# Nanobody substitutions against CheW

The target is the chemotaxis protein CheW from Marinomonas, or possibly one domain of it: SLLMEATPEQEPTLEVEQVVEPTPTPKVAKTDPLPWAKGRFECLLFYVGGLKMAVPLVELGGIFQSGEEKITSIFGQPDWFIGVANVGDFNLRTVDTARWVMPNHYQGELKEHFKFVIQLDRSNWGVACEKVAEAITLEPSQVKWRNDRSKRPWLAGTVIDHMCAILDVQGFIELLDDPQNGFKGSLK

The starting binder is a 125-residue nanobody: QVQLVESGGGSVQAGGSLRLSCAASGSTSSILAVGWFRQAPGKEREGVAALVLLVSYTYYANSVKGRFTVSLDNAKNTVYLQMNSLKPEDTALYYCAAAKAAFFGRIPPSDFDYWGQGTQVTVSA

Computed backbone of the complex, before any changes:
Amino acid sequence: SLLMEATPEQEPTLEVEQVVEPTPTPKVAKTDPLPWAKGRFECLLFYVGGLKMAVPLVELGGIFQSGEEKITSIFGQPDWFIGVANVGDFNLRTVDTARWVMPNHYQGELKEHFKFVIQLDRSNWGVACEKVAEAITLEPSQVKWRNDRSKRPWLAGTVIDHMCAILDVQGFIELLDDPQNGFKGSLK
Amino acid sequence: QVQLVESGGGSVQAGGSLRLSCAASGSTSSILAVGWFRQAPGKEREGVAALVLLVSYTYYANSVKGRFTVSLDNAKNTVYLQMNSLKPEDTALYYCAAAKAAFFGRIPPSDFDYWGQGTQVTVSA
């Protein structure tokens, strides 16, 4: 249980632009700095298997409890695809995160026991995790940044003091959307 | 399946304090966030503060930062809103709301699944 006198957060409520089509997010080259990491930023810590991970709050869509919603399996999809979770008014494509971030040490345990799904930005993708921990604030100097993310596009860097991997959310979305990684996007 | 009951509203002079309570019952294990909203007559319901359960994360509307504090008593399934340095502009019907999903940095009413009936706060000049 959480007994919290929680720290106030300062984030203005953004006014919604009345744009019929959203402006596409510019792609960031795998050797370029990440735009959200120029100054102090917040991350949510979470666990995948035994691995501590971090996701920047500015690129976090939402957190959902997967055990309360049914996951619909889809025939013929890759082993890193768990299924589709119905969350509110939309469907979230649920990813077996450990297949991507720890493939050499993973036997499928997360797929059977995950408790939360973290939506990647405003996309249709969500990553499964076992546990959600605290939110933290970081200075860019507290992170060992990857200077070339081409081999592991999902990995932005590691947080030295927390010994955790920070997600490159847009890089991960690009991996998941790439048909060469096996996902067959015939979902309606 | 979740019932929310607010209490603690009332009348107070500007500069005063009130503490609102939101008692939750029913299927509360499914709740990931609790928020406080308010609606003045003739205005739209607006988010005041939110608490993301399972993590130590809260956020507040700019108009109440530094004056209002949200907290949780897990043993009583009760969320509190401590309102200090009240202003006449804080006069409104205050609602507690709960969500099955957690979002960070925003408090739109559409993200919340369950709502209380509200408790009136009146701040006189």
């Amino acid at each position: 249980s959480l007994l919290m006198e929680a720290t106030p957060e300062q984030e203005p409520t953004l006014e919604v632009e009345q744009v019929v089509e959203p402006t596409p997010t510019p792609k960031v080259a795998k050797t370029d700095p990440l735009p959200w990491a120029k100054g102090r930023f917040e991350c949510l810590l979470f666990y995948v298997g035994g691995l501590k991970m971090a996701v920047p709050l500015v690129e976090l869509g939402g957190i959902f409890q997967s055990g309360e919603e049914k996951i619909t399996s889809i025939f013929g999809q890759p082993d890193w695809f768990i299924g589709v979770a119905n969350v509110g008014d939309f469907n979230l494509r649920t990813v077996d995160t450990a297949r991507w971030v720890m493939p050499n040490h993973y036997q499928g345990e997360l797929k059977e026991h995950f408790k939360f799904v973290i939506q990647l930005d405003r996309s249709n993708w969500g990553v499964a995790c076992e546990k959600v921990a605290e939110a933290i604030t970081l200075e860019p100097s507290q992170v060992k940044w990857r200077n070339d993310r081409s081999k592991r596009p999902w990995l932005a860097g590691t947080v030295i003091d927390h010994m955790c991997a920070i997600l490159d959310v847009q890089g991960f979305i690009e991996l998941l959307d790439d048909p060469q990684n096996g996902f067959k996007g015939s979902l309606k | 399946q979740v019932q929310l009951v607010e209490s603690g509203g009332g009348s107070v002079q500007a500069g005063g304090s009130l503490r609102l309570s939101c008692a939750a019952s029913g299927s509360t294990s499914s709740i990931l966030a609790v928020g406080w909203f308010r609606q003045a007559p003739g205005k739209e319901r607006e988010g005041v503060a939110a608490l993301v359960l399972l993590v130590s994360y809260t956020y507040y509307a700019n108009s109440v930062k530094g004056r209002f504090t949200v907290s949780l008593d897990n043993a009583k399934n009760t969320v509190y809103l401590q309102m200090n340095s009240l202003k006449p502009e804080d006069t409104a019907l205050y609602y507690c709301a709960a969500a099955k999903a957690a979002f960070f940095g925003r408090i739109p009413p559409s993200d919340f699944d369950y709502w209380g009936q509200g408790t009136q706060v009146t701040v006189s000049a």

Numbering runs sequentially along each chain and follows no antibody scheme. All structures and effects on binding are computed from a predicted complex; none is measured.

The site is a largely hydrophobic patch of strands and loop. In the binder's CDR3, A102 forms a backbone-to-backbone hydrogen bond with target I63. Binder A101 and F103 meet target F64, while binder F104 rests on target L57, L60 and I63. In CDR2, L54 touches target F116, V55 meets target A133 and E134, and Y57 lies against target E42, L57 and A135. In CDR1, L32 contacts target I63, F64 and Q65.

## Variant 1: A102->M

A102->M in CDR3 probably makes little difference to binding. Methionine keeps alanine's hydrogen bond and packing with target I63 and also reaches target V132. As the pose shifts, binder F104 gains target L44 while binder L32 loses target F64. The backbone bond evidently accommodates either side chain, and the starting design remains the running best.

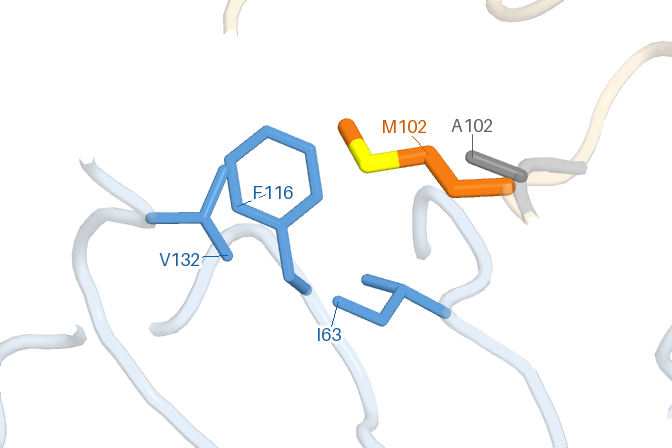
A102->M beside target I63, F116 and V132, with the old binder overlaid on the new pose, the old side chain gray, the new one orange and target residues blue. These views use one predicted model apiece and draw its polar contacts as dashes; the text counts only contacts that most of the models share.

## Variant 2: V55->Y

When it comes to V55->Y in CDR2, predicted binding gets much worse. Valine sits against target A133 and E134, whereas the tyrosine variant cannot be placed reliably. The large ring may not fit there, and valine stays.

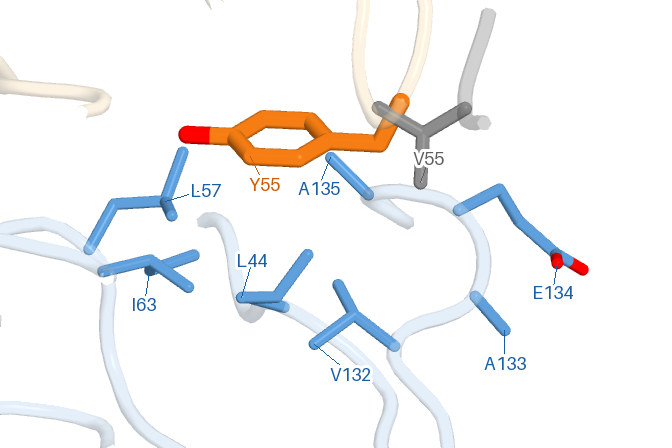
V55->Y with target L44, L57, I63 and V132 through A135.

## Variant 3: G105->L

Relative to the running best, G105->L in CDR3 makes the predicted interaction stronger. Glycine has no lasting target contact, but leucine lies against target L57 and V58. The pose adjusts, and binder L54 picks up target I63. Covering these nonpolar loop residues plausibly explains the gain, and L105 is carried forward.

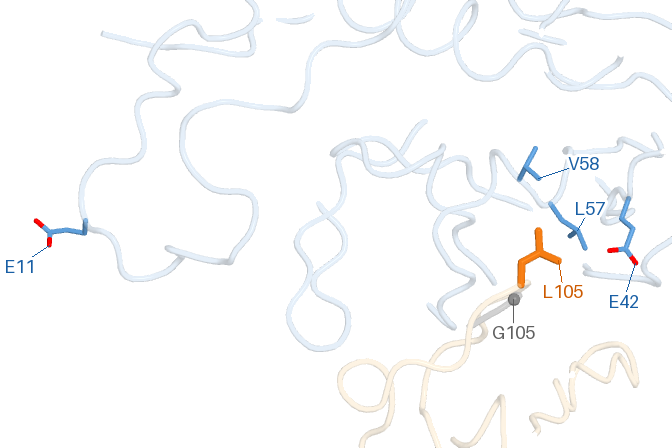
G105->L with target E11, E42, L57 and V58.

## Variant 4: L54->I

The L54->I variant shows essentially unchanged predicted binding. This CDR2 residue keeps target I63 and trades target F116 for V132 as the pose moves. One hydrophobic contact seems to replace another of similar value, so the running best keeps leucine.

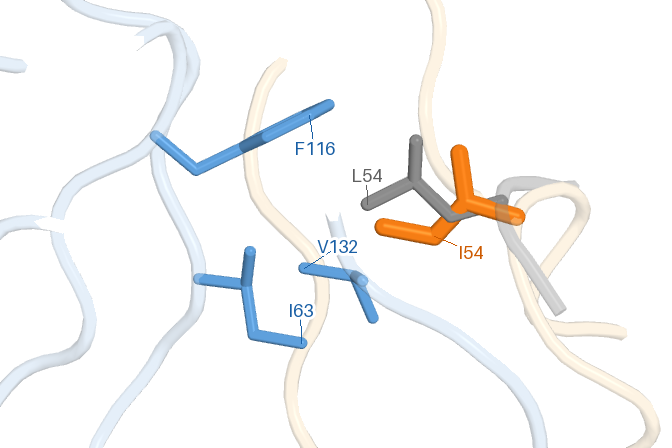
L54->I with target I63, F116 and V132.

## Variant 5: L105->F

Set against the running best, L105->F is predicted to underperform by a wide margin. Where leucine covers target L57 and V58, phenylalanine lies against target G61 and R122. In the altered pose, binder L54 and A102 both stop packing against target I63. The position appears to reward a hydrophobic side chain only if it fits the loop, and leucine stays.

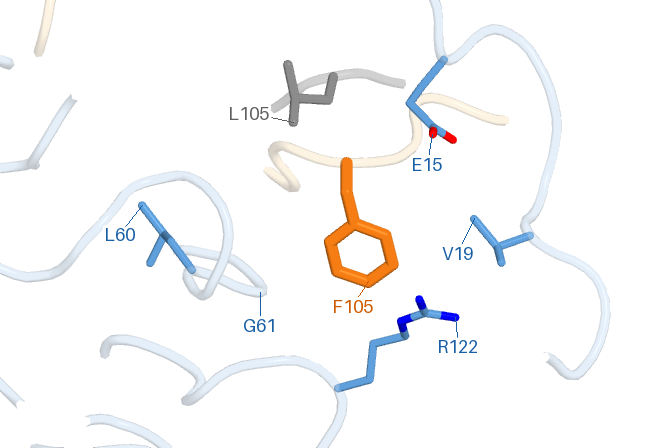
L105->F with target E15, V19, L60, G61 and R122, the old binder overlaid on the new pose.

## Variant 6: L54->F

L54->F probably impairs binding severely. Leucine touches target I63 and F116, but phenylalanine finds no stable partner. The binder shifts, and its Y57 loses a hydrogen bond to target E42 along with packing on E42 and A135. Since isoleucine is tolerated here, the ring's size or shape is the likely problem. Leucine is retained.

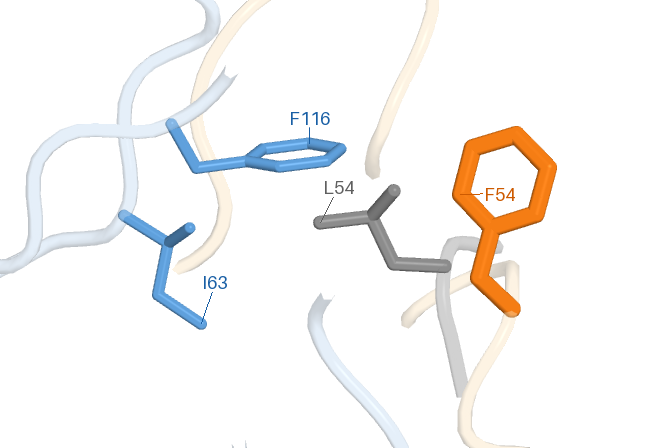
L54->F with target I63 and F116.

## Variant 7: F103->R

With F103->R in CDR3, predicted binding stays about where it was. Phenylalanine lies across target G61, G62 and F64. Arginine instead hydrogen-bonds to the backbone of target G61, while bringing its positive charge near target R122. The pose changes, and binder Y57 loses its hydrogen bond and packing with target E42. The new bond may offset these costs, but the substitution is not adopted.

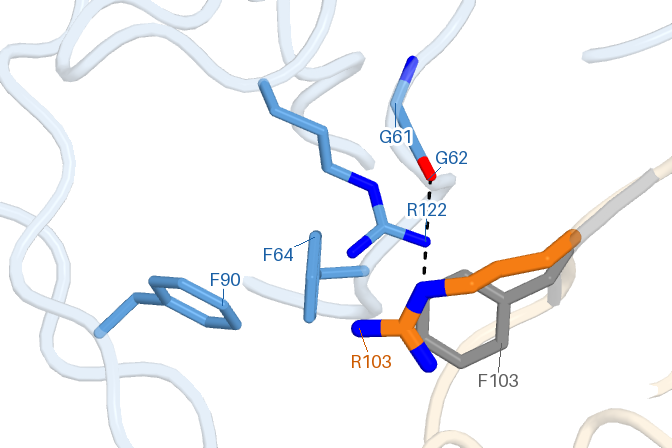
F103->R with target G61, G62, F64, F90 and R122.

## Variant 8: L32->R

Compared with the running best, L32->R in CDR1 makes the modelled interaction far weaker. Leucine now only grazes target I63 and Q65, yet arginine leaves the complex without a dependable pose. Such light contacts do little to explain the loss, though a long, charged side chain may be hard to accommodate here. L32 stays.

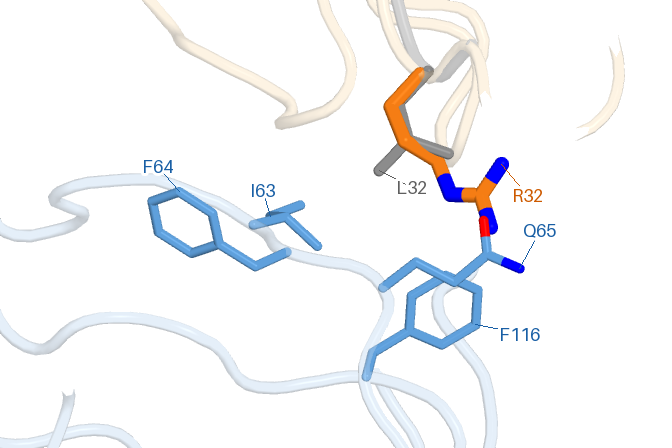
L32->R with target I63, F64, Q65 and F116, the variant overlaid on the earlier design's pose.

## Variant 9: F103->L

The F103->L variant shows greatly reduced predicted binding. Phenylalanine covers target G61, G62 and F64, whereas leucine yields no trustworthy arrangement and is dropped. Because arginine is tolerated, hydrophobicity alone seems not to be the requirement. Phenylalanine and arginine both reach farther than leucine and end in flat groups, which may suit the exposed backbone of the target's glycines.

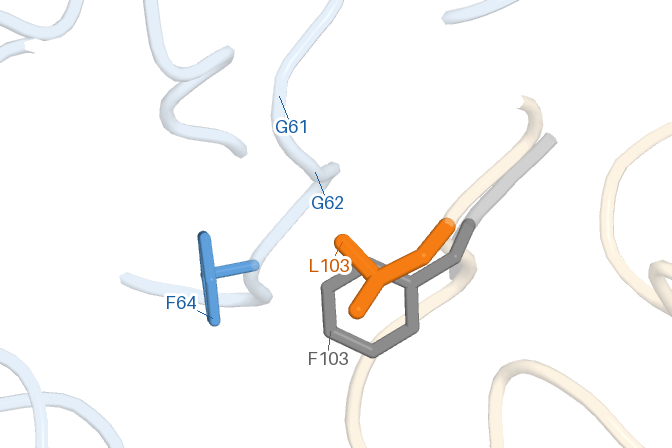
F103->L with target G61, G62 and F64, the variant overlaid on the earlier design's pose.

## Variant 10: F112->Y

Set against the running best, F112->Y in CDR3 is predicted to outperform it. Neither residue touches the target consistently. The pose shifts and binder Y57 stops packing against target E42, so the contacts do not explain the gain. The added hydroxyl might influence how CDR3 sits. Y112 joins L105 in the running best.

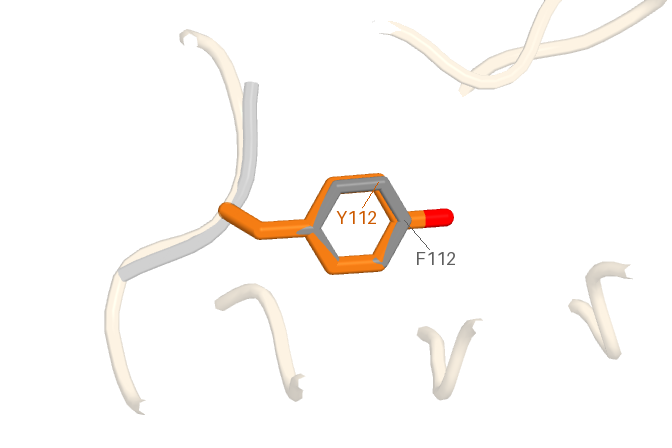
F112->Y, the old binder overlaid on the new pose, with no target residue near enough to draw.

## Variant 11: L54->I with Y112 present

On this new background, L54->I probably leaves binding about the same. Leucine now contacts target I63, F116 and V132, and isoleucine keeps I63 and V132. Binder R106 also loses a hydrogen bond to the backbone of target G61, at no evident cost. Leucine again remains.

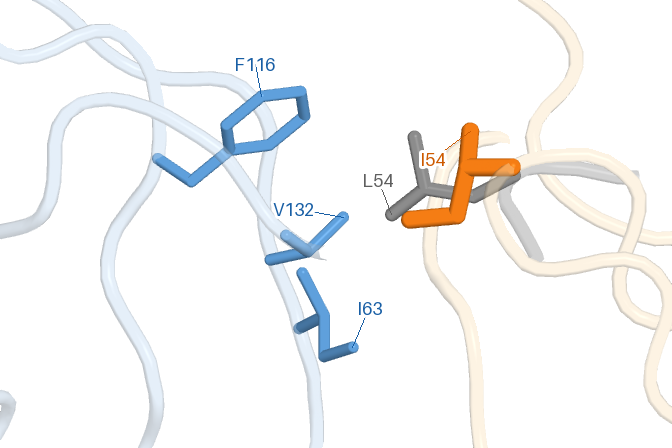
L54->I beside target I63, F116 and V132.

## Variant 12: Y59->F

As for Y59->F in CDR2, predicted binding holds roughly level. Neither ring has a persistent target contact, so the hydroxyl seems dispensable. The pose moves and binder Y57 regains its packing with target E42, without clear benefit. The running best keeps Y59.

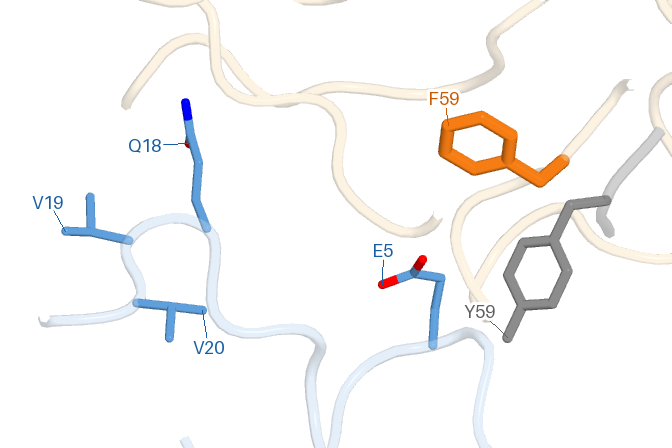
Y59->F with target E5, Q18, V19 and V20.

## Variant 13: R106->Y

Relative to the running best, R106->Y in CDR3 makes the computed interaction much weaker. Arginine hydrogen-bonds to the backbone of target G61, while tyrosine, in a shifted pose, holds no steady contact. Tyrosine may lack the flexible reach or the charge that suits this position, and arginine stays.

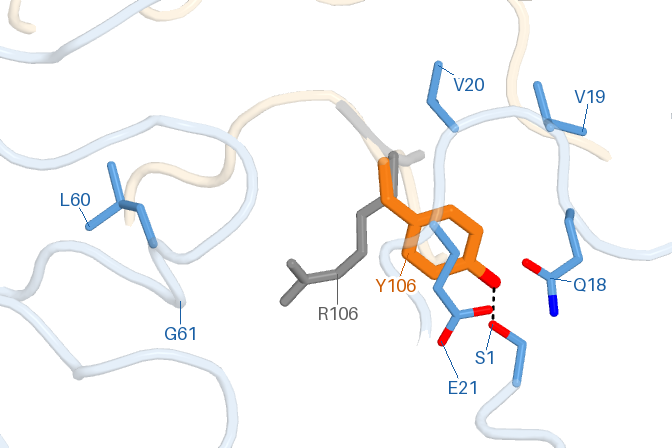
R106->Y with target S1, Q18 through E21, L60 and G61.

## Variant 14: R106->I

The R106->I variant shows sharply reduced predicted binding. Isoleucine loses the bond to target G61 and makes no lasting contact of its own. The binder moves: its L32 gains target F64 and Q65 and its Y57 gains target E42, but its V55 leaves target A133 and its L105 leaves target L57 and V58.

Arginine is kept. Since variant 11 loses the G61 bond without penalty, R106 probably contributes something more, perhaps by supporting the shape of CDR3.

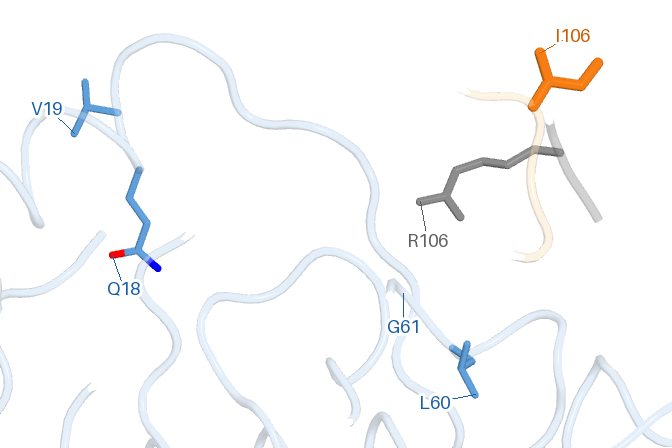
R106->I with target Q18, V19, L60 and G61.

## Variant 15: F104->H

Against the running best, F104->H in CDR3 is expected to fall far short. Phenylalanine sits among target L57, L60 and I63. The more polar histidine instead meets target G61 and F64 and hydrogen-bonds to target Q119.

The backbone pairing also slips. Binder F103 replaces A102 as the partner of target I63, binder A101 pairs with target Q65, and binder A102 takes over from A101 on target F64. Binder L54 loses target I63. This suggests that F104, which is retained, anchors the loop in register.

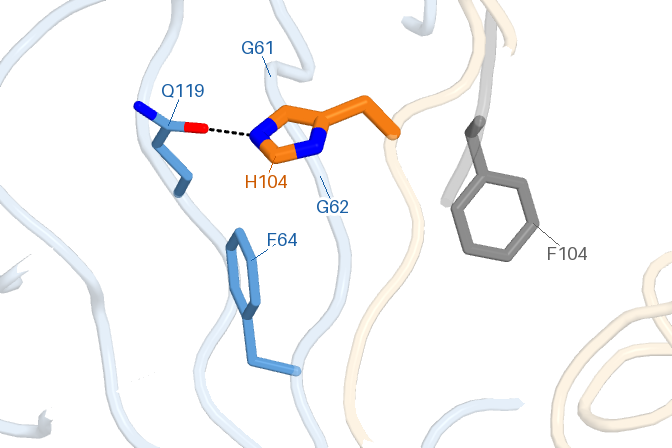
F104->H with target G61, G62, F64 and Q119, the old binder overlaid on the new pose.

## The overall best design

The best design carries G105->L and F112->Y: QVQLVESGGGSVQAGGSLRLSCAASGSTSSILAVGWFRQAPGKEREGVAALVLLVSYTYYANSVKGRFTVSLDNAKNTVYLQMNSLKPEDTALYYCAAAKAAFFLRIPPSDYDYWGQGTQVTVSA

Its predicted binding is far better than that of the starting nanobody, and its interface is modelled with confidence.

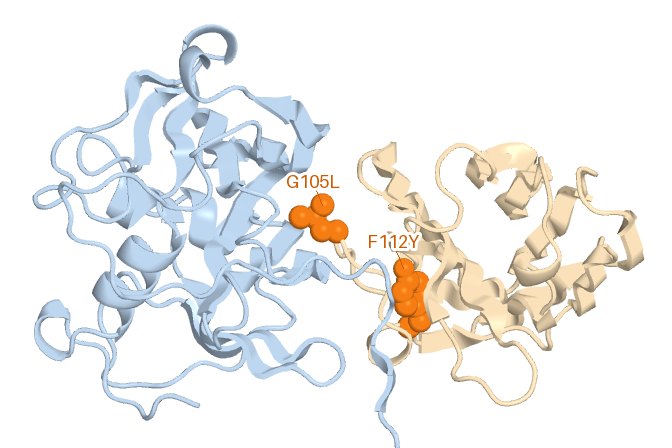
The whole final complex, with the target pale blue, the binder pale orange and side chains that differ from the start as orange spheres.

## What CheW wants from a binder

The predictions favor a CDR3 that pairs its backbone with target I63 through position 102, where alanine or methionine serves. They favor hydrophobic cover alongside it: phenylalanine at 104 on target L57, L60 and I63, and leucine at 105 on target L57 and V58. Binder position 103 accepts phenylalanine or arginine, while 106 prefers arginine, which reaches the backbone of target G61. Tyrosine is favored at binder position 112, apparently indirectly.

In CDR2, the predictions favor compact aliphatic side chains: leucine or isoleucine at 54 against target I63 and V132, and valine at 55 against target L44, V132, A133 and E134. Binder Y57 covers target L57 and A135, though no alternative is tested there.

On the binder, the predictions argue against phenylalanine at 54 or 105, tyrosine at 55, arginine at 32, leucine at 103, histidine at 104, and tyrosine or isoleucine at 106. This surface appears to reward nonpolar side chains that match its shape, and extra bulk is no substitute for that fit.